# Reshaping a minibinder's interface with acylphosphatase

The starting design is a 91-residue minibinder that rests its β-sheet against a helix and a neighbouring strand of a Lachnospiraceae acylphosphatase.

Target sequence: MANRKLIRQHMKITGRVQGVGFRYRARYAASNLGVTGWVKNEWDGSVALEAQGTIDQIDQMLKLINQSPYIQITWIDRKEVEISTCDTDFHIR

Starting binder sequence: EPVVERLPGGITAAYKPTEDGRLALNVFLPNIDIVFVDVDLVDPDDPRVVDLDNMTLRITSEASEEELRKMAELVERIFRRLGIEVVRLNQ

In silico complex, binder last:
């Protein structure tokens, strides 16, 4: 059953995730799935990813990112946050 | 900070208690799927025993009921391998 409810999640993603094409792969995945939001490298070596879509779209986005042989995710912290009614695209920050 | 453990079969498990008295587990499978698990802790201050009655489980692929049941069985085995006892208090 497809989940049609729009949600927004803020994620902190840890591992070998900077300097490995993570942000570009996230944008590519978001474009294919219709997910909006943004992705940003953090000072501590993690990646912040904010994604708005159905839970199935967000889960599939994470799988597409994890398919890269250069990315090594070791932890994903996920929290729901308030949706944005103004989101129209997915940006690298 | 999550505890991260490499397990046999190319599986990596990472877990930590969350503020709501539950435990979050990420399972990174060799087929690139990620499994997200949340379970109740029997004692929120001692994460050595989990109660599976309110377990939520999501996988990053479409999964049949049978595949989800097999994944839940795998998650039980993972908890035990991590030294975490599993119970079902409503059974």
């Amino acid at each position: 059953m497809a989940n049609r409810k729009l949600i927004r999640q803020h994620m902190k993603i840890t591992g070998r995730v900077q300097g490995v094409g993570f942000r570009y792969r996230a944008r590519y995945a978001a474009s294919n799935l219709g997910v909006t939001g943004w992705v940003k490298n953090e000072w501590d070596g993690s990646v912040a990813l904010e994604a708005q879509g159905t839970i199935d779209q967000i889960d599939q986005m994470l799988k597409l990112i994890n398919q890269s042989p250069y990315i090594q995710i070791t932890w994903i912290d996920r929290k729901e946050v308030e949706i944005s009614t103004c989101d129209t695209d997915f940006h690298i920050r | 900070e999550p505890v991260v453990e490499r397990l046999p079969g190319g599986i990596t498990a990472a877990y930590k208690p969350t503020e709501d008295g539950r435990l979050a587990l990420n399972v990174f499978l060799p087929n690139i799927d990620i499994v997200f698990v949340d379970v109740d802790l029997v004692d929120p201050d001692d994460p050595r025993v989990v109660d599976l009655d309110n377990m939520t489980l999501r996988i990053t692929s479409e999964a049949s009921e049978e595949e989800l049941r097999k994944m839940a069985e795998l998650v039980e085995r993972i908890f035990r391998r991590l030294g975490i006892e599993v119970v079902r208090l409503n059974q």

On the strand side, binder residues P2, A14, K16, A24 and N26 surround target W75. Binder N26 also hydrogen-bonds to the backbone of target I76, while F28 covers target I73 and T74. Binder F36 reaches between strand and helix to target L62, I76 and R78.

Along the helix, binder I32, D33, I34, T60 and S61 meet target D59, K63, N66 and Q67. Binder R58 leans on target I55 and forms salt bridges with D56 and D59. All structures and outcomes here come from prediction, not measurement.

Each design modifies the template, the best sequence so far.

## 1. F28->A and S61->R

With F28->A and S61->R, the design ranks far worse than the start. It cannot be placed reliably on the target. Alanine removes the ring covering target I73 and T74, and arginine brings positive charge to a position that hydrogen-bonds with target K63. Either could be responsible.

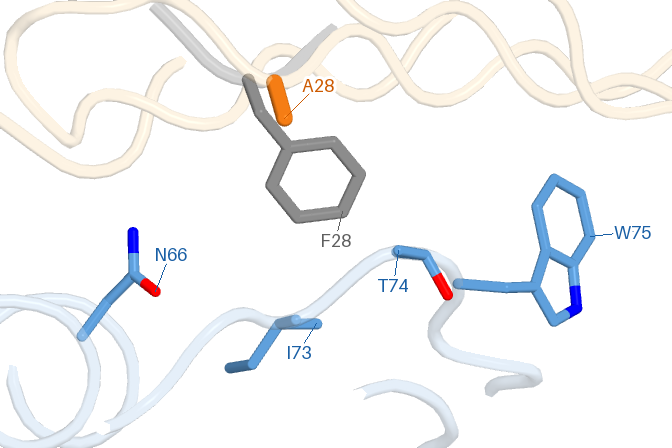
F28->A near target N66, I73, T74 and W75, with the old side chain gray, the new one orange and target residues blue. In every panel, a dashed line is a polar contact in that particular model; the text follows the consensus of the predictions, so the two can differ.

## 2. A24->E and S61->T

Combining A24->E with S61->T is predicted to diminish binding. The glutamate still touches target W75 but lies near D77, suggesting charge repulsion. The threonine only grazes target K63, losing serine's hydrogen bond, and binder T60 also loses contact with that lysine.

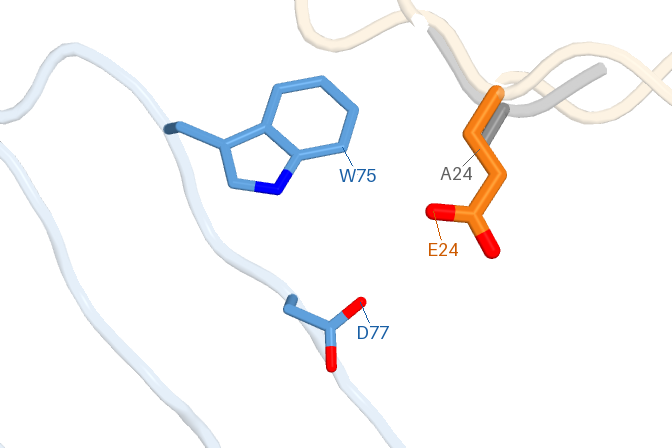
A24->E beside target W75 and D77.

## 3. R58->W and T60->Q

R58->W and T60->Q together rank far worse. Tryptophan cannot reproduce arginine's salt bridges to target D56 and D59 and finds no lasting contact, while the glutamine merely skims the helix. Binder I34 also leaves target N66, so the disturbance appears to spread.

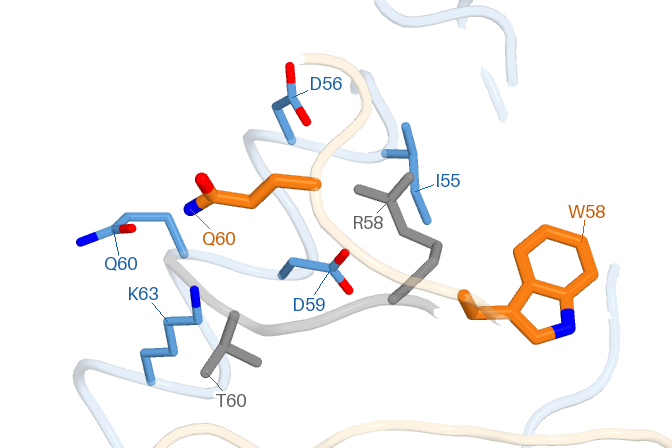
R58->W and T60->Q facing target I55, D56, D59, Q60 and K63.

## 4. F36->Y and T60->S

The substitutions F36->Y and T60->S are predicted to diminish binding sharply. No dependable bound arrangement emerges. Tyrosine's hydroxyl may be hard to accommodate beside hydrophobic target L62 and I76, and serine offers less surface than threonine to target D59 and K63.

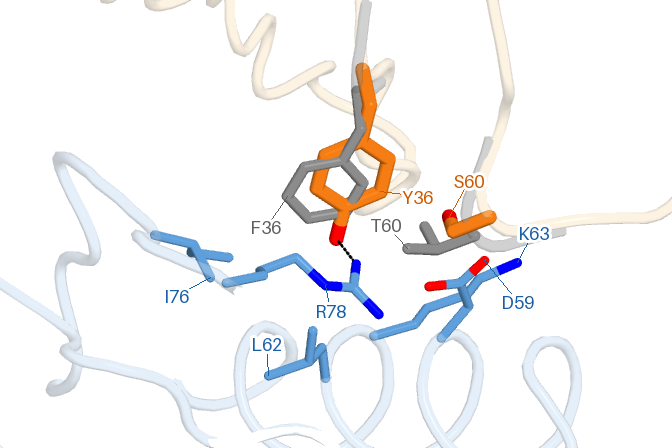
F36->Y and T60->S with target D59, L62, K63, I76 and R78.

## 5. I32->V and S61->E

Introducing I32->V and S61->E leaves the ranking about the same. Valine preserves the contacts with target K63 and Q67, along with the hydrogen bond from the binder backbone to N66. Glutamate exchanges serine's hydrogen bond to target K63 for a salt bridge. Both positions keep their partners, plausibly explaining the tie, and neither substitution is retained.

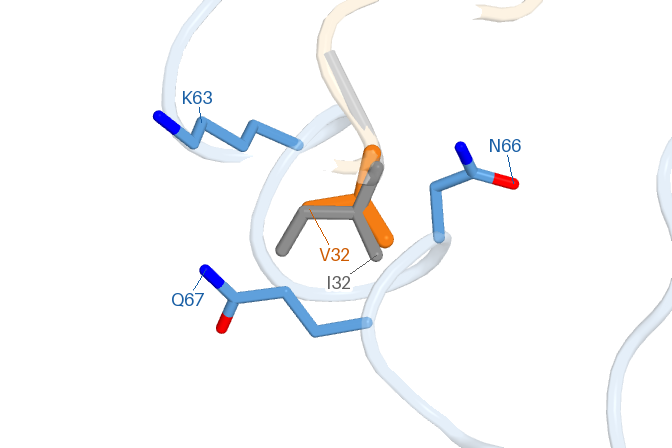
I32->V beside target K63, N66 and Q67.

## 6. N26->V and R58->Y

The design carrying N26->V and R58->Y ranks far worse. Valine still meets target W75, but its side chain cannot hydrogen-bond to the I76 backbone. Tyrosine hydrogen-bonds to target D59, probably a poor replacement for arginine's salt bridges. Contacts with target N66 and L62 disappear too.

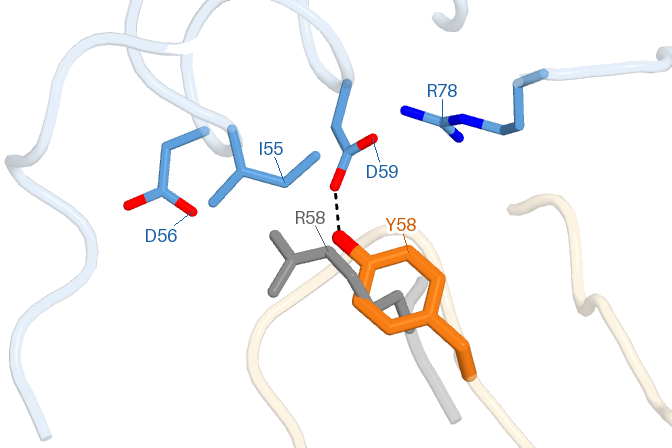
R58->Y with target I55, D56, D59 and R78.

## 7. P2->R and Y15->F

P2->R plus Y15->F is predicted to diminish binding. Arginine rests against target W75 as proline does, and binder position 15 remains marginal. Binder K16 even gains a salt bridge to target D77, so the contacts do not explain the decline.

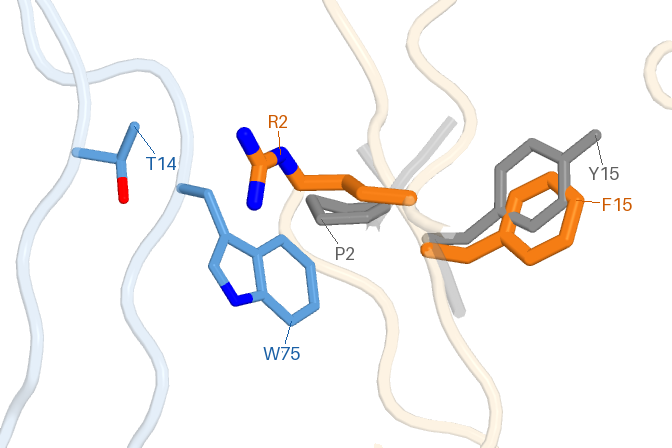
P2->R and Y15->F near target T14 and W75.

## 8. N26->H and F36->Y

Pairing N26->H with F36->Y gives a design that ranks far worse. Its position on the target is uncertain. Histidine may not fit where asparagine reaches the target I76 backbone. Tyrosine at binder position 36 again accompanies a large loss, which casts suspicion on it without isolating its effect.

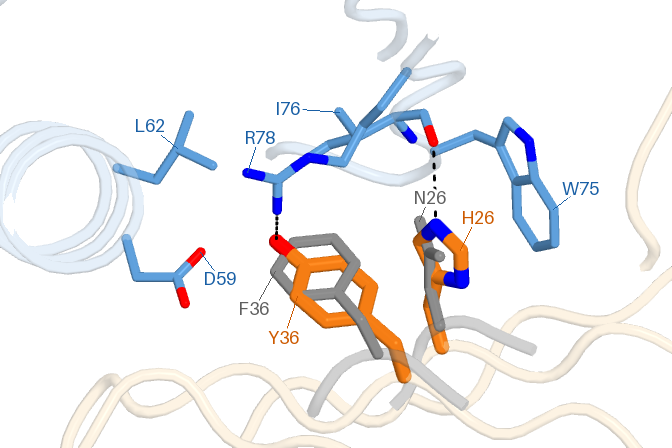
F36->Y and N26->H among target D59, L62, W75, I76 and R78.

## 9. F28->L and R58->S

F28->L and R58->S are predicted to diminish binding greatly. Without a trustworthy complex, the explanation rests on the old contacts: leucine lacks the flat ring lying over target I73 and T74, and serine has neither the reach nor the charge to pair with target D56 and D59.

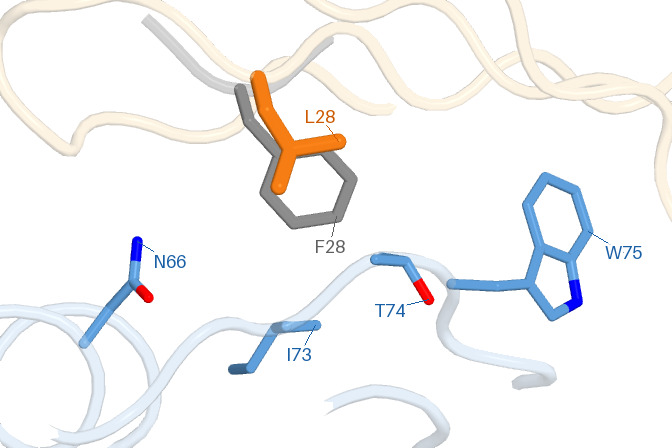
F28->L near target N66, I73, T74 and W75.

## 10. T12->R and K16->A

With T12->R and K16->A, the design ranks better. Whereas threonine makes no persistent contact, the longer arginine hydrogen-bonds to the backbone of target I73. Alanine maintains contact with target W75 without lysine's flexible, charged chain. The added bond, the trimming or both may help, and this design becomes the template.

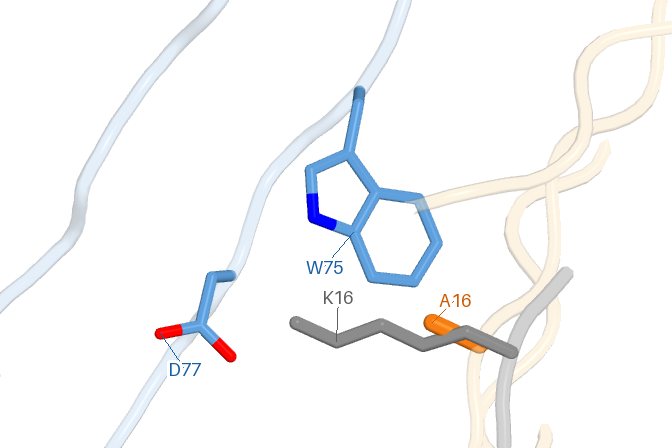
K16->A beside target W75 and D77.

## 11. I32->K and L74->E

Adding I32->K and L74->E is predicted to boost binding, and both join the template. Binder K32 keeps its backbone hydrogen bond to target N66 and its contact with Q67. It gives up target K63, against which binder D33 now nestles while retaining their salt bridge. Binder position 74, in a helix, has no stable target contact before or after. The rearrangement around K63 is therefore a plausible cause, although an indirect effect of the glutamate remains possible.

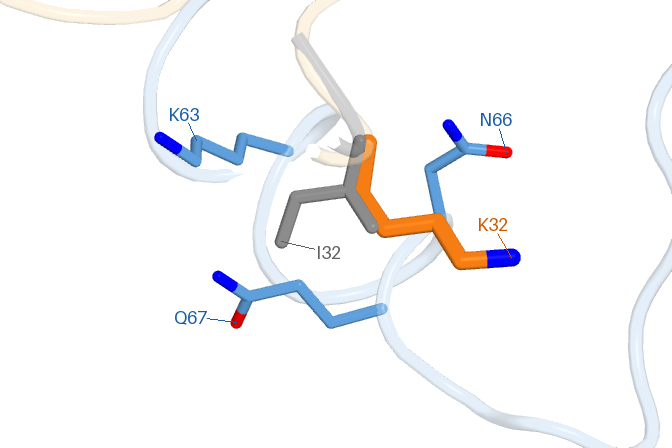
I32->K beside target K63, N66 and Q67.

## 12. A24->Q and I34->T

Against the updated template, A24->Q with I34->T ranks worse. Alanine by now only brushes target W75, whereas glutamine hydrogen-bonds to target D77 and the R78 backbone. However, threonine nearly loses isoleucine's contact with target N66, and binder K32 and D33 no longer fit closely against Q67 and K63. Losses along the helix seem to outweigh the new bonds.

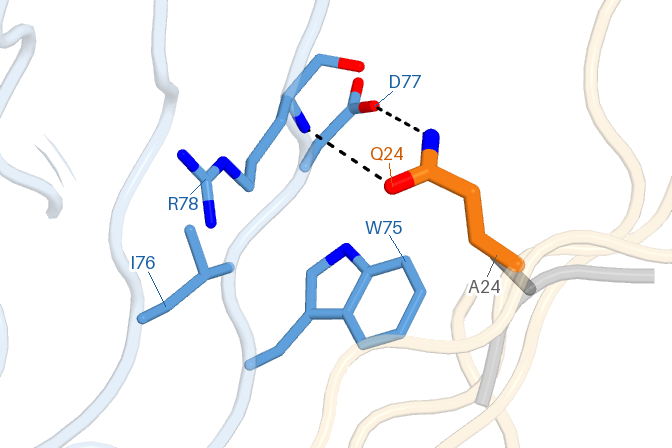
A24->Q with target W75, I76, D77 and R78.

## 13. N26->D and N31->D

Together, N26->D and N31->D are predicted to diminish binding severely. No convincing placement is found. Aspartate lacks asparagine's side-chain hydrogen-bond donor, which could break the link from binder position 26 to the target I76 backbone. Binder N31 has only glancing contact with target K63, but its substitution may also contribute.

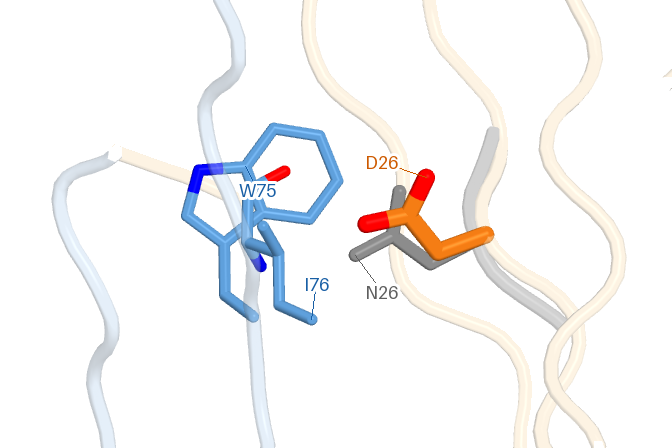
N26->D, overlaid on the template's pose, beside target W75 and I76.

## 14. F28->L and T60->N

The combination of F28->L and T60->N ranks far worse. Asparagine preserves threonine's contacts with target D59 and K63, but leucine loses target T74 and scarcely reaches I73. Binder R12 also loses its bond to I73, while K32 trades target Q67 for backbone bonds to N66 and S68. The pattern suggests that phenylalanine helps seat the binder on the strand.

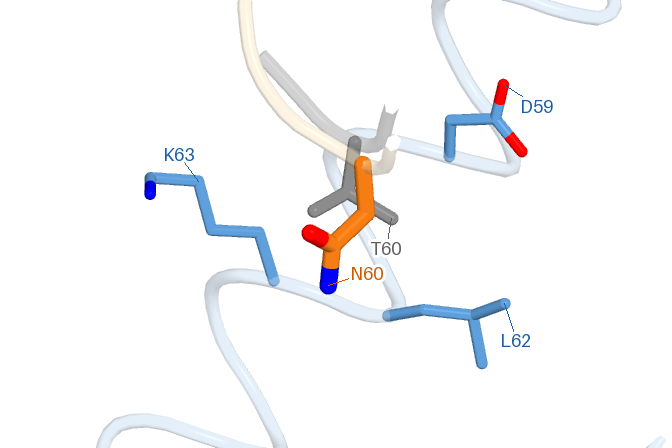
T60->N near target D59, L62 and K63.

## 15. D40->P and E85->R

Predicted binding is essentially unchanged by D40->P and E85->R. Neither binder position consistently engages the target before or after, which fits the neutral result. The template stays as it is.

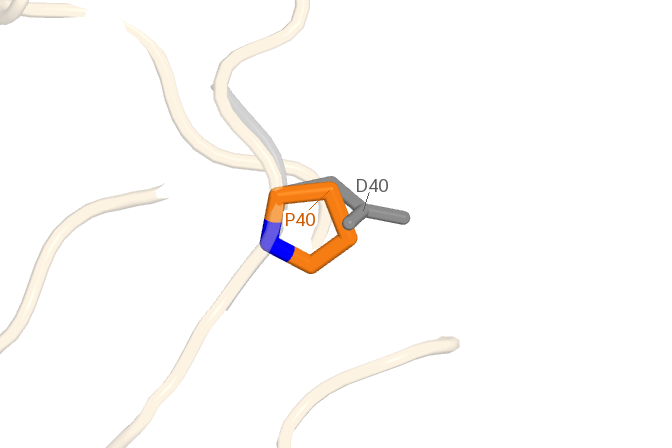
D40->P, with no target residue close enough to draw.

## 16. A16->L and D33->W

A16->L with D33->W ranks worse than the template. Leucine keeps alanine's contact with target W75, and binder A24 settles against that ring again. The new tryptophan, however, hardly meets target K63, and losing aspartate's salt bridge and close fit there is the likelier cost.

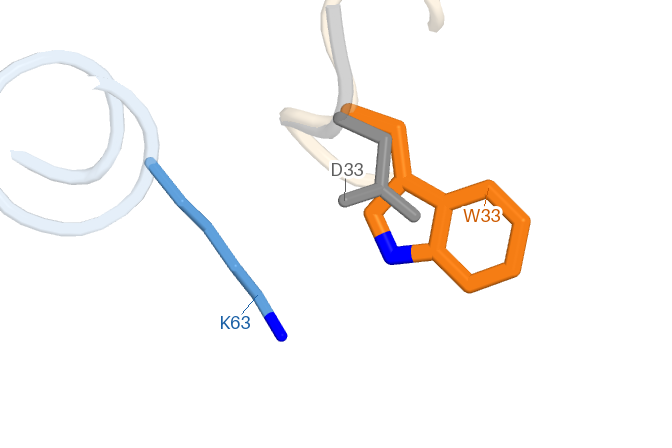
D33->W beside target K63.

## The final design and what the target wants

The best sequence is design 11, which carries T12->R, K16->A, I32->K and L74->E. It ranks far better than the start, and its interface is predicted with confidence.

Final binder sequence: EPVVERLPGGIRAAYAPTEDGRLALNVFLPNKDIVFVDVDLVDPDDPRVVDLDNMTLRITSEASEEELRKMAEEVERIFRRLGIEVVRLNQ

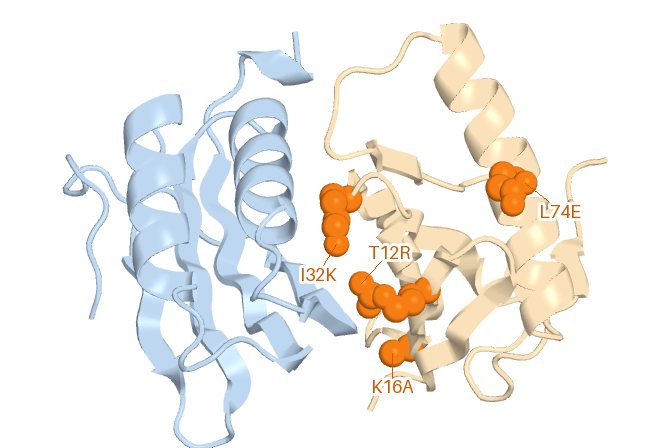
The final complex, with the target pale blue, the binder pale orange and side chains that differ from the start as orange spheres.

Because the substitutions come in pairs, preferences at individual positions are inferences. Along the target strand, the predictions favor compact binder residues around W75, namely P2, A14 and A16. They also favor side chains that hydrogen-bond to the target backbone, with binder N26 reaching I76 and R12 reaching I73. Phenylalanine suits both binder position 28, over target I73 and T74, and position 36, against L62, I76 and R78.

Along the helix, the predictions favor complementary charges: binder R58 opposite target D56 and D59, and binder D33 opposite K63. Binder I34 and T60 supply close packing. Position 32 accepts isoleucine, valine or lysine, probably because its bond to target N66 uses the binder backbone.

The changes to avoid, by these predictions, are shrinking binder F28, adding a hydroxyl to F36, replacing the N26 amide, removing the charge of R58 or D33, and placing an acid beside target D77. New hydrogen bonds look most useful when the existing packing and salt bridges survive alongside them.